The target is a DsrE family protein from the bacterium *Reinekea*, possibly a single domain of it; the family is named after a protein of bacterial sulfur metabolism. The binder is an 89-residue helical minibinder. All structures and outcomes here are computed, not measured: each change is judged on the modelled complex and how favorable its interface looks.

Target sequence: MQCNKVFAILSFALTAAVSAENLSPGIVTTSPYVAQIEAHTATELDHILQRVDSILKEEQSYSVSSPVALVLHGAEIQAFLKSNYQQNQALVDLAAKLDAYNAVEIQVCETWMRLNGVDHSQLPPFISTVPYGPAAEAALVDQGYEYF

Starting binder: MKRRELRFLKLLKRLEKRFRKADDDDMHWLFPYFEAFFEELGDKKFEKIFREKIEEAFKRNGPSPDFRRYLLPLFFELFFEYLRRRRRR

Backbone model:
């Protein structure tokens, strides 16, 4: 049983979905990016992650100069709760892949976590946290990050 | 300069950072990090050896609280062995 799970996990890492994006920017830019998150839904988050995955596959390289920052401070965070993994497995596994390739930096608002009774151990190990999501996003923009 | 080795070190550092305090229930997310590492490495013989060693470790230990104790040191050992073999080429 355990050997089957190891083999299945390794096999499934190769079946990532591919999405076409009409808004792909020029890939030679070195500007750092932060995701523009408006609806704060799992669907919006999936679209953003699929765009990143699509761009990296199109370049035939996962070696990017800087990850796309995703600052999460709404209900979309619930998709990353370990208790919700079964229904969000594809989304969370895609996020893990993109983090592994240094294509994304996913940052979760600690204020949201406190208000919702969430601690770090309830989130996957590739999730970082920031004290207050809206301020962290604004600071990235002030540092010259462009919206993705 | 060894640009490829620097990229390997960046991937290794990110892997260590993410999984240093990981629980056993986090370990299935470890595999994308191995895939990223092996893709950068581009050495199918070494990849086969590493995957066999991981499989052996799972057969001996199973999913236990000590998984981190066996897998991460094994990964570092195999990576440094890979570096030694490359220098002989």
């Amino acid at each position: 049983m355990q050997c089957n799970k190891v083999f299945a996990i390794l096999s499934f890492a190769l079946t990532a979905a591919v999405s076409a994006e009409n808004l792909s920017p020029g890939i030679v830019t070195t500007s750092p990016y932060v995701a523009q998150i408006e609806a704060h839904t799992a669907t919006e988050l999936d679209h953003i992650l699929q765009r990143v995955d699509s761009i990296l596959k199109e370049e035939q390289s996962y070696s990017v100069s800087s990850p796309v920052a995703l600052v999460l401070h709404g209900a979309e965070i619930q998709a990353f709760l370990k208790s919700n993994y079964q229904q969000n497995q594809a989304l969370v596994d895609l996020a893990a892949k993109l983090d592994a390739y240094n294509a994304v930096e996913i940052q979760v608002c600690e204020t949201w976590m406190r208000l919702n009774g969430v601690d770090h151990s309830q989130l996957p190990p590739f999730i970082s946290t920031v004290p207050y999501g809206p301020a962290a996003e604004a600071a990235l923009v002030d540092q010259g990050y462009e919206y993705f | 300069m060894k640009r490829r080795e620097l990229r390997f070190l960046k991937l290794l550092k990110r892997l260590e950072k993410r999984f240093r305090k990981a629980d056993d229930d986090d370990m299935h997310w470890l595999f994308p990090y191995f895939e990223a590492f092996f893709e950068e490495l581009g050495d199918k013989k070494f990849e086969k050896i590493f995957r066999e060693k991981i499989e052996e470790a799972f057969k001996r230990n199973g999913p236990s609280p000590d998984f981190r104790r066996y897998l991460l040191p094994l990964f570092f050992e195999l990576f440094f062995e890979y570096l030694r073999r490359r220098r002989r080429r």

The site on the target combines helix residues (among them Val64, Tyr85, Val92, Asp93, Ala96, Asp99, Ala100 and Tyr101), the strand residue Glu105, and loop residues including Lys82, Asn102, Pro124, Pro125 and Phe126. It therefore offers acids, a lysine, aromatic rings and nonpolar patches close together. Binder helices 1 and 2 face it. Each variant below is compared with the current lead, which at first is the starting binder.

### Variant 1: positions 18 and 59

Arg18→His + Lys59→Glu is expected to reduce affinity sharply, so the starting binder remains the current lead. There, Arg18 in helix 1 forms salt bridges with target Asp99 and Glu105, lies against Phe126 and hydrogen-bonds to Ser128. Lys59, in helix 3, has no steady contact. Histidine is shorter and mostly neutral, so it is a doubtful substitute in charge pairing. The model finds no reliable placement for this variant, however, and the cause stays open.

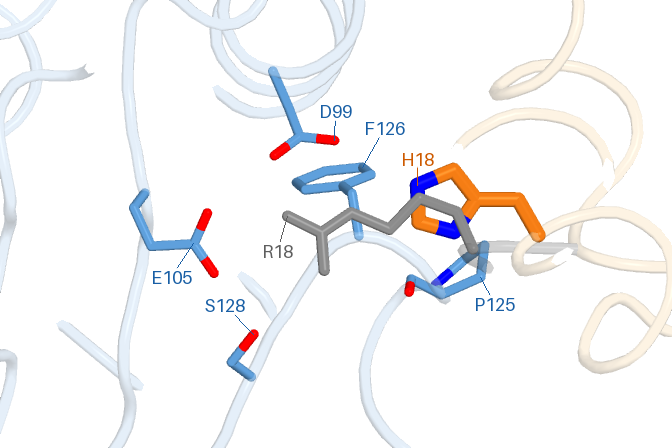
Arg18→His laid onto the earlier design's pose, with the old side chain gray, the new one orange and target residues Asp99, Glu105, Pro125, Phe126 and Ser128 blue. These views use one predicted model apiece and draw its polar contacts as dashes; the text goes by what most predictions agree on, which may be fewer bonds.

### Variant 2: positions 19 and 59

Phe19→Asn + Lys59→Glu brings a predicted loss, and the lead is unchanged. Phe19, in helix 1, rests on target Pro125; Asn19 has no steady contact. Position 59 touches nothing before or after. A likely reason is that polar asparagine offers little nonpolar surface to the proline. The pose also shifts, and binder Ala22 comes to touch Pro125 without making up the difference.

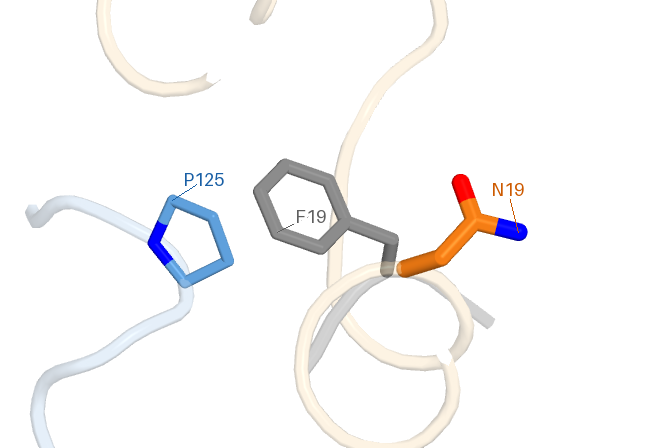
Phe19→Asn beside target residue Pro125.

### Variant 3: positions 10 and 29

Lys10→Thr + Trp29→Tyr gives a predicted gain and becomes the current lead. In helix 2, Trp29 spans target Lys82, Tyr85, Val92, Ala96, Pro124, Pro125 and Phe126, and hydrogen-bonds to Asp93. Tyr29 gives up Ala96, Phe126 and that hydrogen bond but keeps the rest. Thr10, in helix 1, lightly meets Ala100, Tyr101 and Asn102, where Lys10 had no steady contact. Perhaps the smaller aromatic ring fits more easily, though the pose shifts and the two changes are not separated.

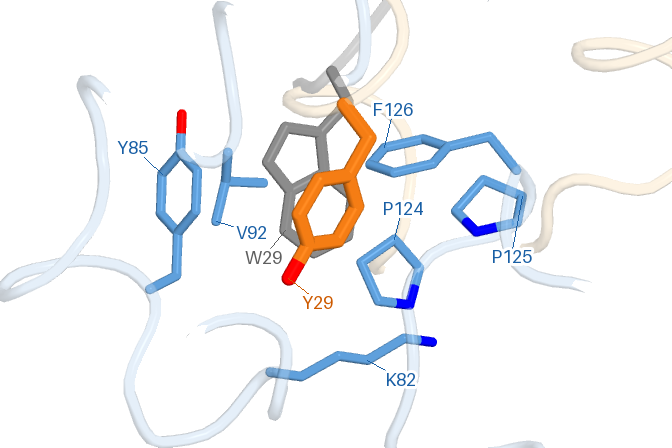
Trp29→Tyr, the old binder laid onto the new pose, with target residues Lys82, Tyr85, Val92, Pro124, Pro125 and Phe126.

### Variant 4: positions 14 and 29

Arg14→Asp + Tyr29→Leu is much less likely to bind, by the model, and is dropped. In the lead, Arg14 of helix 1 pairs with target Asp99, hydrogen-bonds to its backbone and lies against Ala100 and Asn102. Asp14 would put a negative charge near that acid, so repulsion is a plausible cause. Leu29 also removes the aromatic ring facing Tyr85 and the prolines. With no dependable pose, neither change can be singled out.

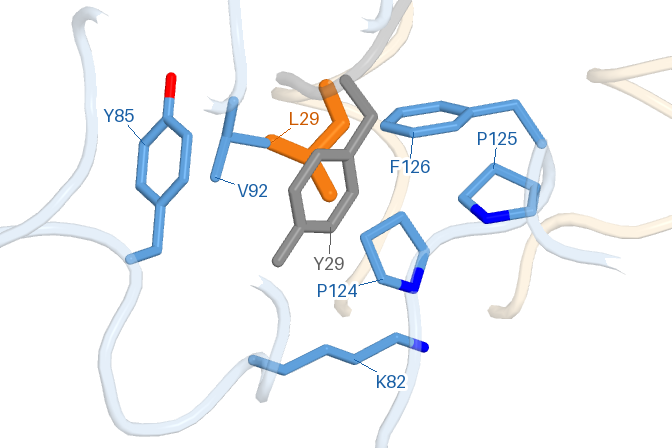
Tyr29→Leu laid onto the earlier design's pose, with target residues Lys82, Tyr85, Val92, Pro124, Pro125 and Phe126.

### Variant 5: positions 11, 13, 32 and 69

Leu11→Ala + Lys13→Glu + Pro32→Ala + Arg69→Ser is predicted to be strongly deleterious; the lead holds. Ala11, in helix 1, still meets target Ala100 but loses Tyr101. Ala32, in helix 2, keeps Asp93 but loses Ala96 and Lys97. Glu13 loses Val18, and Ser69 loses a faint touch on Cys3. The shared theme is probably lost nonpolar surface at 11 and 32. New contacts from binder Arg7, Arg14 and Arg18 do not compensate.

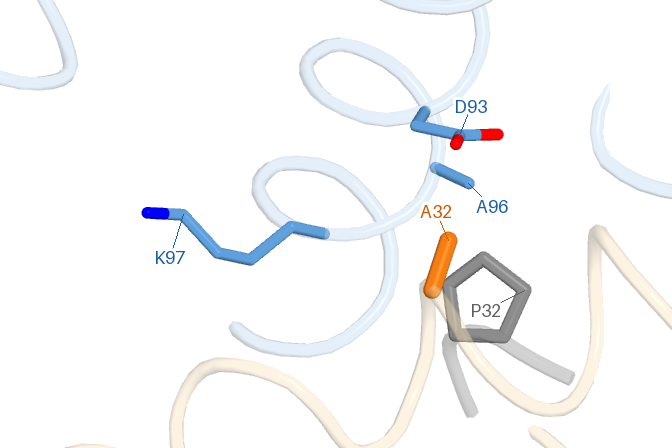
Pro32→Ala with target residues Asp93, Ala96 and Lys97.

### Variant 6: positions 14 and 72

Arg14→Tyr + Leu72→Phe carries a large predicted loss and is not kept. Arg14 has its salt bridge and backbone hydrogen bond at target Asp99, while Leu72, in helix 4, has no steady contact. Tyrosine replaces a flexible, charged chain with a bulky ring, which may suit this polar spot poorly. Again the model offers no trustworthy pose to confirm it.

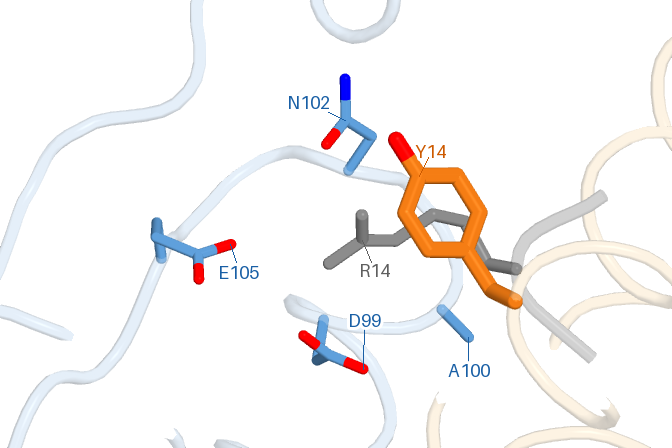
Arg14→Tyr with target residues Asp99, Ala100, Asn102 and Glu105.

### Variant 7: positions 26 and 80

Asp26→Ala + Phe80→Asn is less likely to bind, by the model, so the lead stays. Asp26, in helix 2, forms a salt bridge with target Lys82 and touches Pro125; Ala26 keeps only the proline. In helix 4, Asn80 loses Phe80's contact with Leu10. Losing the charge pair is a reasonable explanation, but the change at 80 may contribute too.

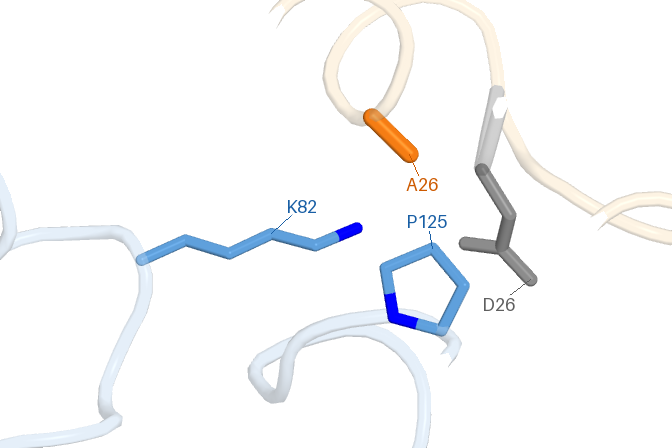
Asp26→Ala with target residues Lys82 and Pro125.

### Variant 8: positions 2, 29, 36 and 70

Lys2→Leu + Tyr29→Arg + Ala36→Val + Tyr70→Gly is expected to reduce affinity greatly and is set aside. Tyr29 sits on target Lys82, Tyr85, Val92 and the two prolines, and Ala36 on Tyr101; positions 2 and 70 have no steady contact. Arg29 would bring a positive charge toward Lys82, a likely source of repulsion. The pose is unreliable, and four changes share the result.

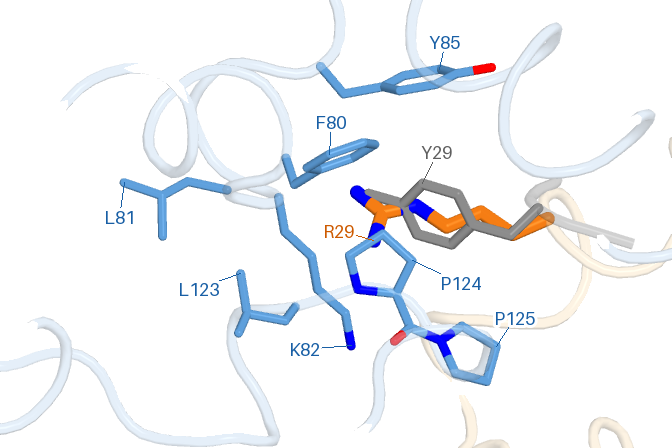
Tyr29→Arg with target residues Phe80, Leu81, Lys82, Tyr85, Leu123, Pro124 and Pro125.

### Variant 9: positions 3, 8, 11 and 14

Arg3→Leu + Phe8→Ile + Leu11→Ile + Arg14→Gln is predicted to be beneficial and becomes the current lead. All four lie in helix 1. Gln14 keeps hydrogen bonds to target Asp99 and its backbone, and still meets Ala100 and Asn102, without the salt bridge. Ile11 retains Ala100 and Tyr101. Leu3 trades a faint touch on Glu59 and Ser61 for contact with Gln60; position 8 touches nothing. Glutamine's neutral polarity evidently suffices here in the model, but the gain belongs to the group.

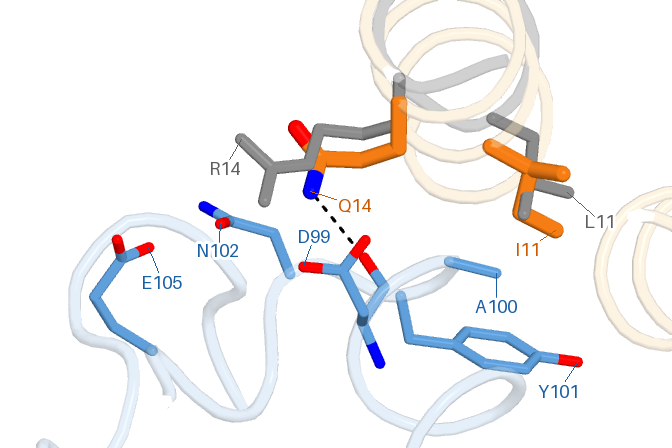
Arg14→Gln and Leu11→Ile with target residues Asp99, Ala100, Tyr101, Asn102 and Glu105.

### Variant 10: positions 6, 11, 32 and 33

Leu6→Phe + Ile11→Phe + Pro32→Tyr + Tyr33→Phe brings a large predicted loss, leaving the lead in place. Ile11 meets target Ala100 and Tyr101; Pro32 meets Asp93, Ala96 and Lys97; Tyr33 meets Ala96 and Ala100 and hydrogen-bonds to Asp99. Leu6 only grazes Glu21. Three changes add bulk, which may crowd the interface, and Phe33 cannot form its predecessor's side-chain hydrogen bond. No reliable pose shows which matters most.

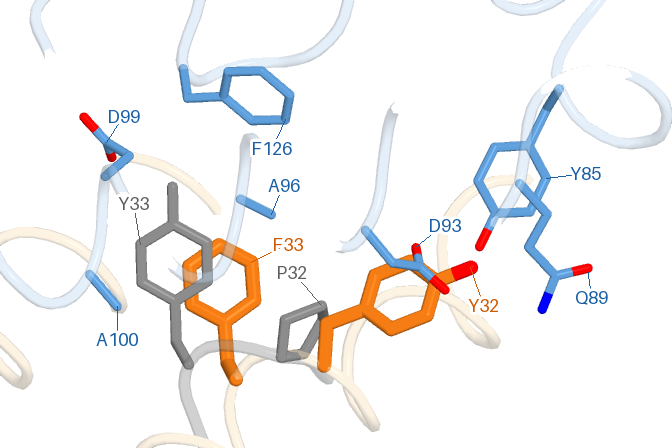
Pro32→Tyr and Tyr33→Phe laid onto the earlier design's pose, with target residues Tyr85, Gln89, Asp93, Ala96, Asp99, Ala100 and Phe126.

### Variant 11: positions 1 and 18

Met1→Tyr + Arg18→Gln is predicted to be neutral, and the lead is retained. Arg18 pairs with target Asp99 and lies on Phe126. Gln18 replaces the salt bridge with hydrogen bonds to Asp99 and to the backbone of Phe126, and keeps the ring contact. That exchange of polar contacts plausibly balances out. Position 1 has no steady contact either way.

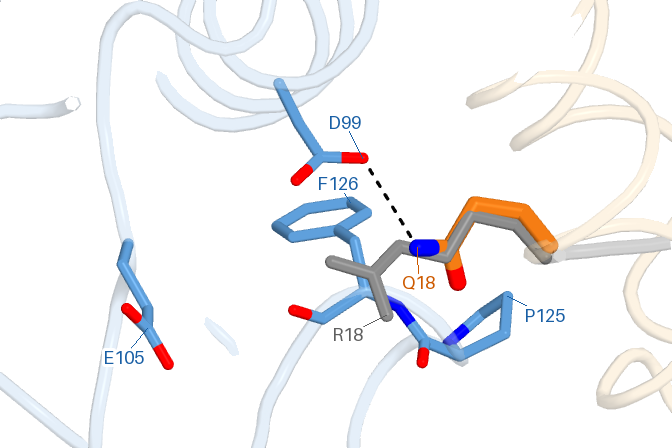
Arg18→Gln with target residues Asp99, Glu105, Pro125 and Phe126.

### Variant 12: positions 16 and 19

Glu16→Val + Phe19→Leu makes no real difference to predicted binding, so the lead is kept. Both positions are in helix 1. Glu16 barely reaches target Ser11, and Phe19 now rests on Phe7 rather than Pro125; the replacements have no steady contact. These edge contacts seem to count for little in this pose.

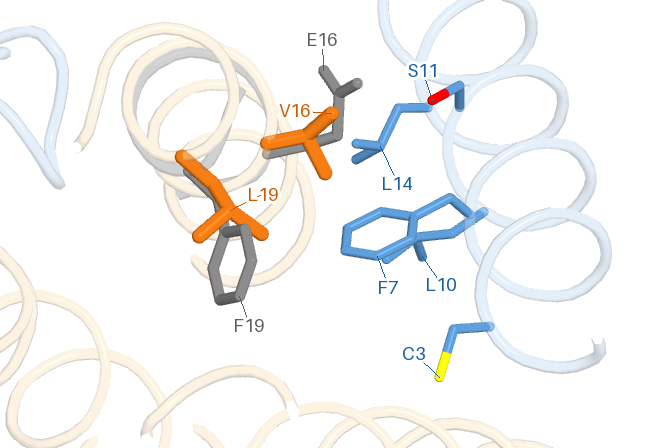
Glu16→Val and Phe19→Leu with target residues Cys3, Phe7, Leu10, Ser11 and Leu14.

### Variant 13: positions 9, 69, 72 and 79

Leu9→Lys + Arg69→Glu + Leu72→Lys + Phe79→Lys leaves expected affinity about level, and the lead does not change. Leu72 and Phe79, in helix 4, lose target Phe7 and Leu10. Leu9 and Arg69 had only faint contacts, and those go too. The pose shifts, and binder Phe76 lets go of Val6 and Leu10. The model apparently places little weight on this flank.

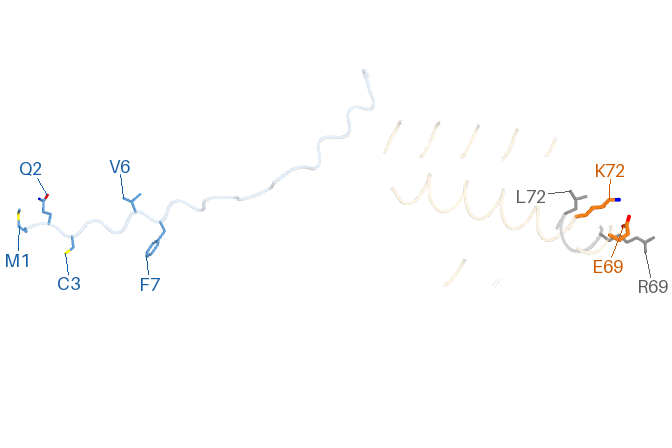
Leu72→Lys and Arg69→Glu with target residues Met1, Gln2, Cys3, Val6 and Phe7.

### Variant 14: positions 63 and 69

Pro63→Asp + Arg69→Leu yields a predicted gain and is the new current lead. Neither new side chain has a steady target contact: Asp63 lies in a loop, and Leu69, in helix 4, loses a faint touch on Met1. Elsewhere, Arg18 regains its salt bridge with target Glu105, and Phe19 returns to Pro125. Those contacts accompany the gain, but nothing shows how the two changes would cause them.

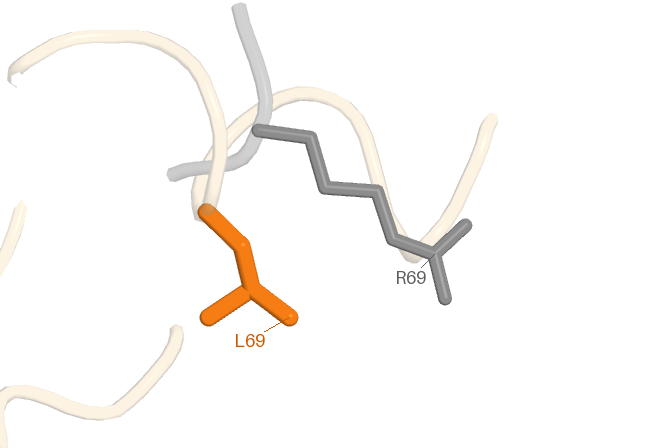
Arg69→Leu, the old binder laid onto the new pose, with no target residue close enough to be drawn.

### Variant 15: positions 33 and 40

Tyr33→Glu + Glu40→Asp is predicted to be strongly deleterious, and the lead survives. Tyr33 hydrogen-bonds to target Asp99 and lies against Ala96 and Ala100. Glu33 still touches the alanines but sets a negative charge close to Asp99, so repulsion is the likely problem. Asp40 keeps Glu40's hydrogen bond and contact with Tyr101. The pose shifts, and Arg7, Thr10 and Gln14 each lose a contact.

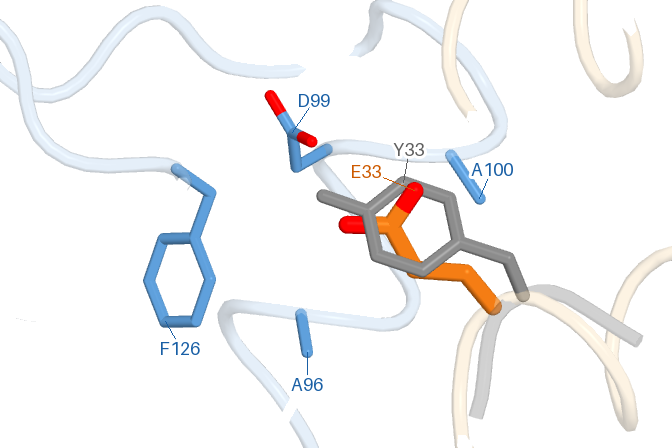
Tyr33→Glu, the old binder laid onto the new pose, with target residues Ala96, Asp99, Ala100 and Phe126.

### Variant 16: positions 18 and 19

Arg18→Ile + Phe19→Trp is neutral by prediction, so the lead is not replaced. Ile18 gives up the salt bridges with target Asp99 and Glu105 but stays on Pro125 and Phe126. Trp19 leaves Pro125 for Phe7, while binder Lys21 takes up contact with Pro125. Nonpolar contact may offset the lost charge pairing.

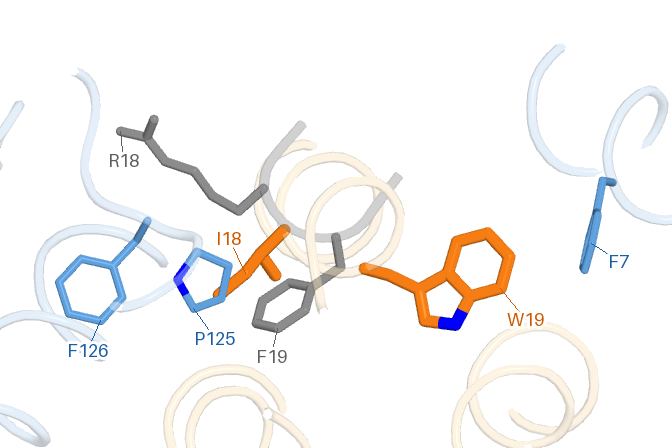
Arg18→Ile and Phe19→Trp, the old binder laid onto the new pose, with target residues Phe7, Pro125 and Phe126.

### Variant 17: positions 3, 6, 18 and 40

Leu3→Phe + Leu6→Gln + Arg18→Lys + Glu40→Met shows a predicted loss and is not adopted. Phe3 gains target Gln60, Ser61 and Tyr62. Gln6, however, loses Val64; Lys18 keeps Asp99 and Phe126 but loses Glu105 and Pro125; and Met40 keeps contact with Tyr101 without the hydrogen bond. Poorer matches in polarity may outweigh what Phe3 adds, though no single change can be blamed.

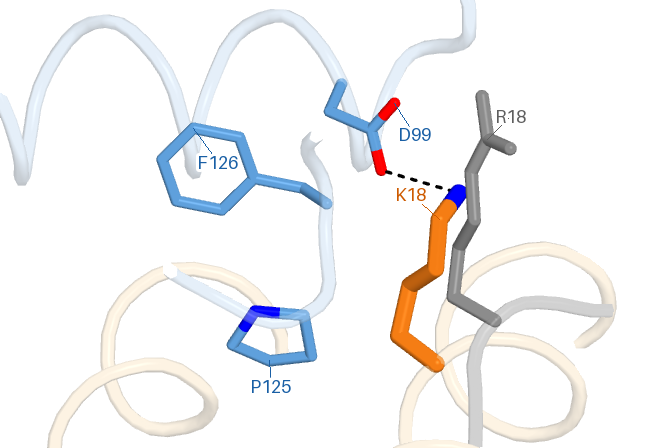
Arg18→Lys, the old binder laid onto the new pose, with target residues Asp99, Pro125 and Phe126.

### The best design

The overall best is Variant 14, with a large predicted gain over the starting binder. It carries the changes of Variants 3, 9 and 14.

Final binder: MKLRELRILTILKQLEKRFRKADDDDMHYLFPYFEAFFEELGDKKFEKIFREKIEEAFKRNGDSPDFRLYLLPLFFELFFEYLRRRRRR

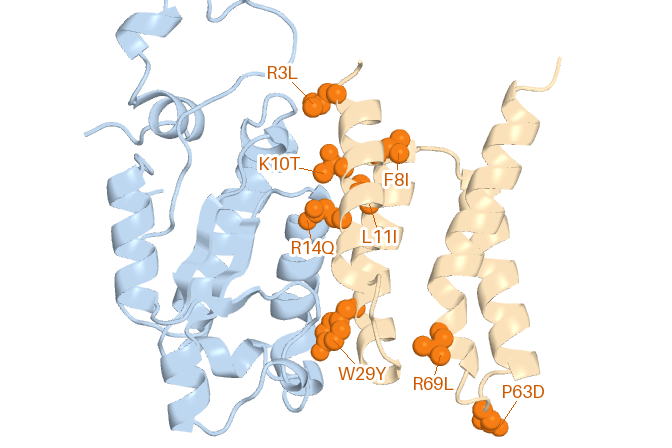
The whole final complex, with the target pale blue, the binder pale orange, and side chains that differ from the start shown as orange spheres.

### What this target wants from a binder

The predictions favor two binder helices with distinct tasks. In helix 2, position 29 wants an aromatic side chain over target Lys82, Tyr85, Val92 and the prolines: tyrosine does well, while leucine and arginine appear only in failing combinations. Position 33 suits tyrosine, which can hydrogen-bond to Asp99; an acid there is best avoided. Proline at 32 and small alanine at 36 are the safe choices, and Asp26 is worth keeping opposite Lys82.

In helix 1, position 14 favors a neutral, hydrogen-bonding glutamine at Asp99, not an acid or a bulky ring. Position 11 suits a mid-sized nonpolar side chain, since alanine and phenylalanine both occur in losing groups. Position 18 is more tolerant: arginine, glutamine and isoleucine rate alike, so its salt bridges look helpful but not essential, while histidine and lysine occur only in losing combinations. Position 19 accepts several nonpolar side chains, but asparagine accompanies a loss.

Above all, avoid negative charge beside Asp99 and positive charge beside Lys82. Most variants combine changes, so these preferences are guides for further testing, not settled rules.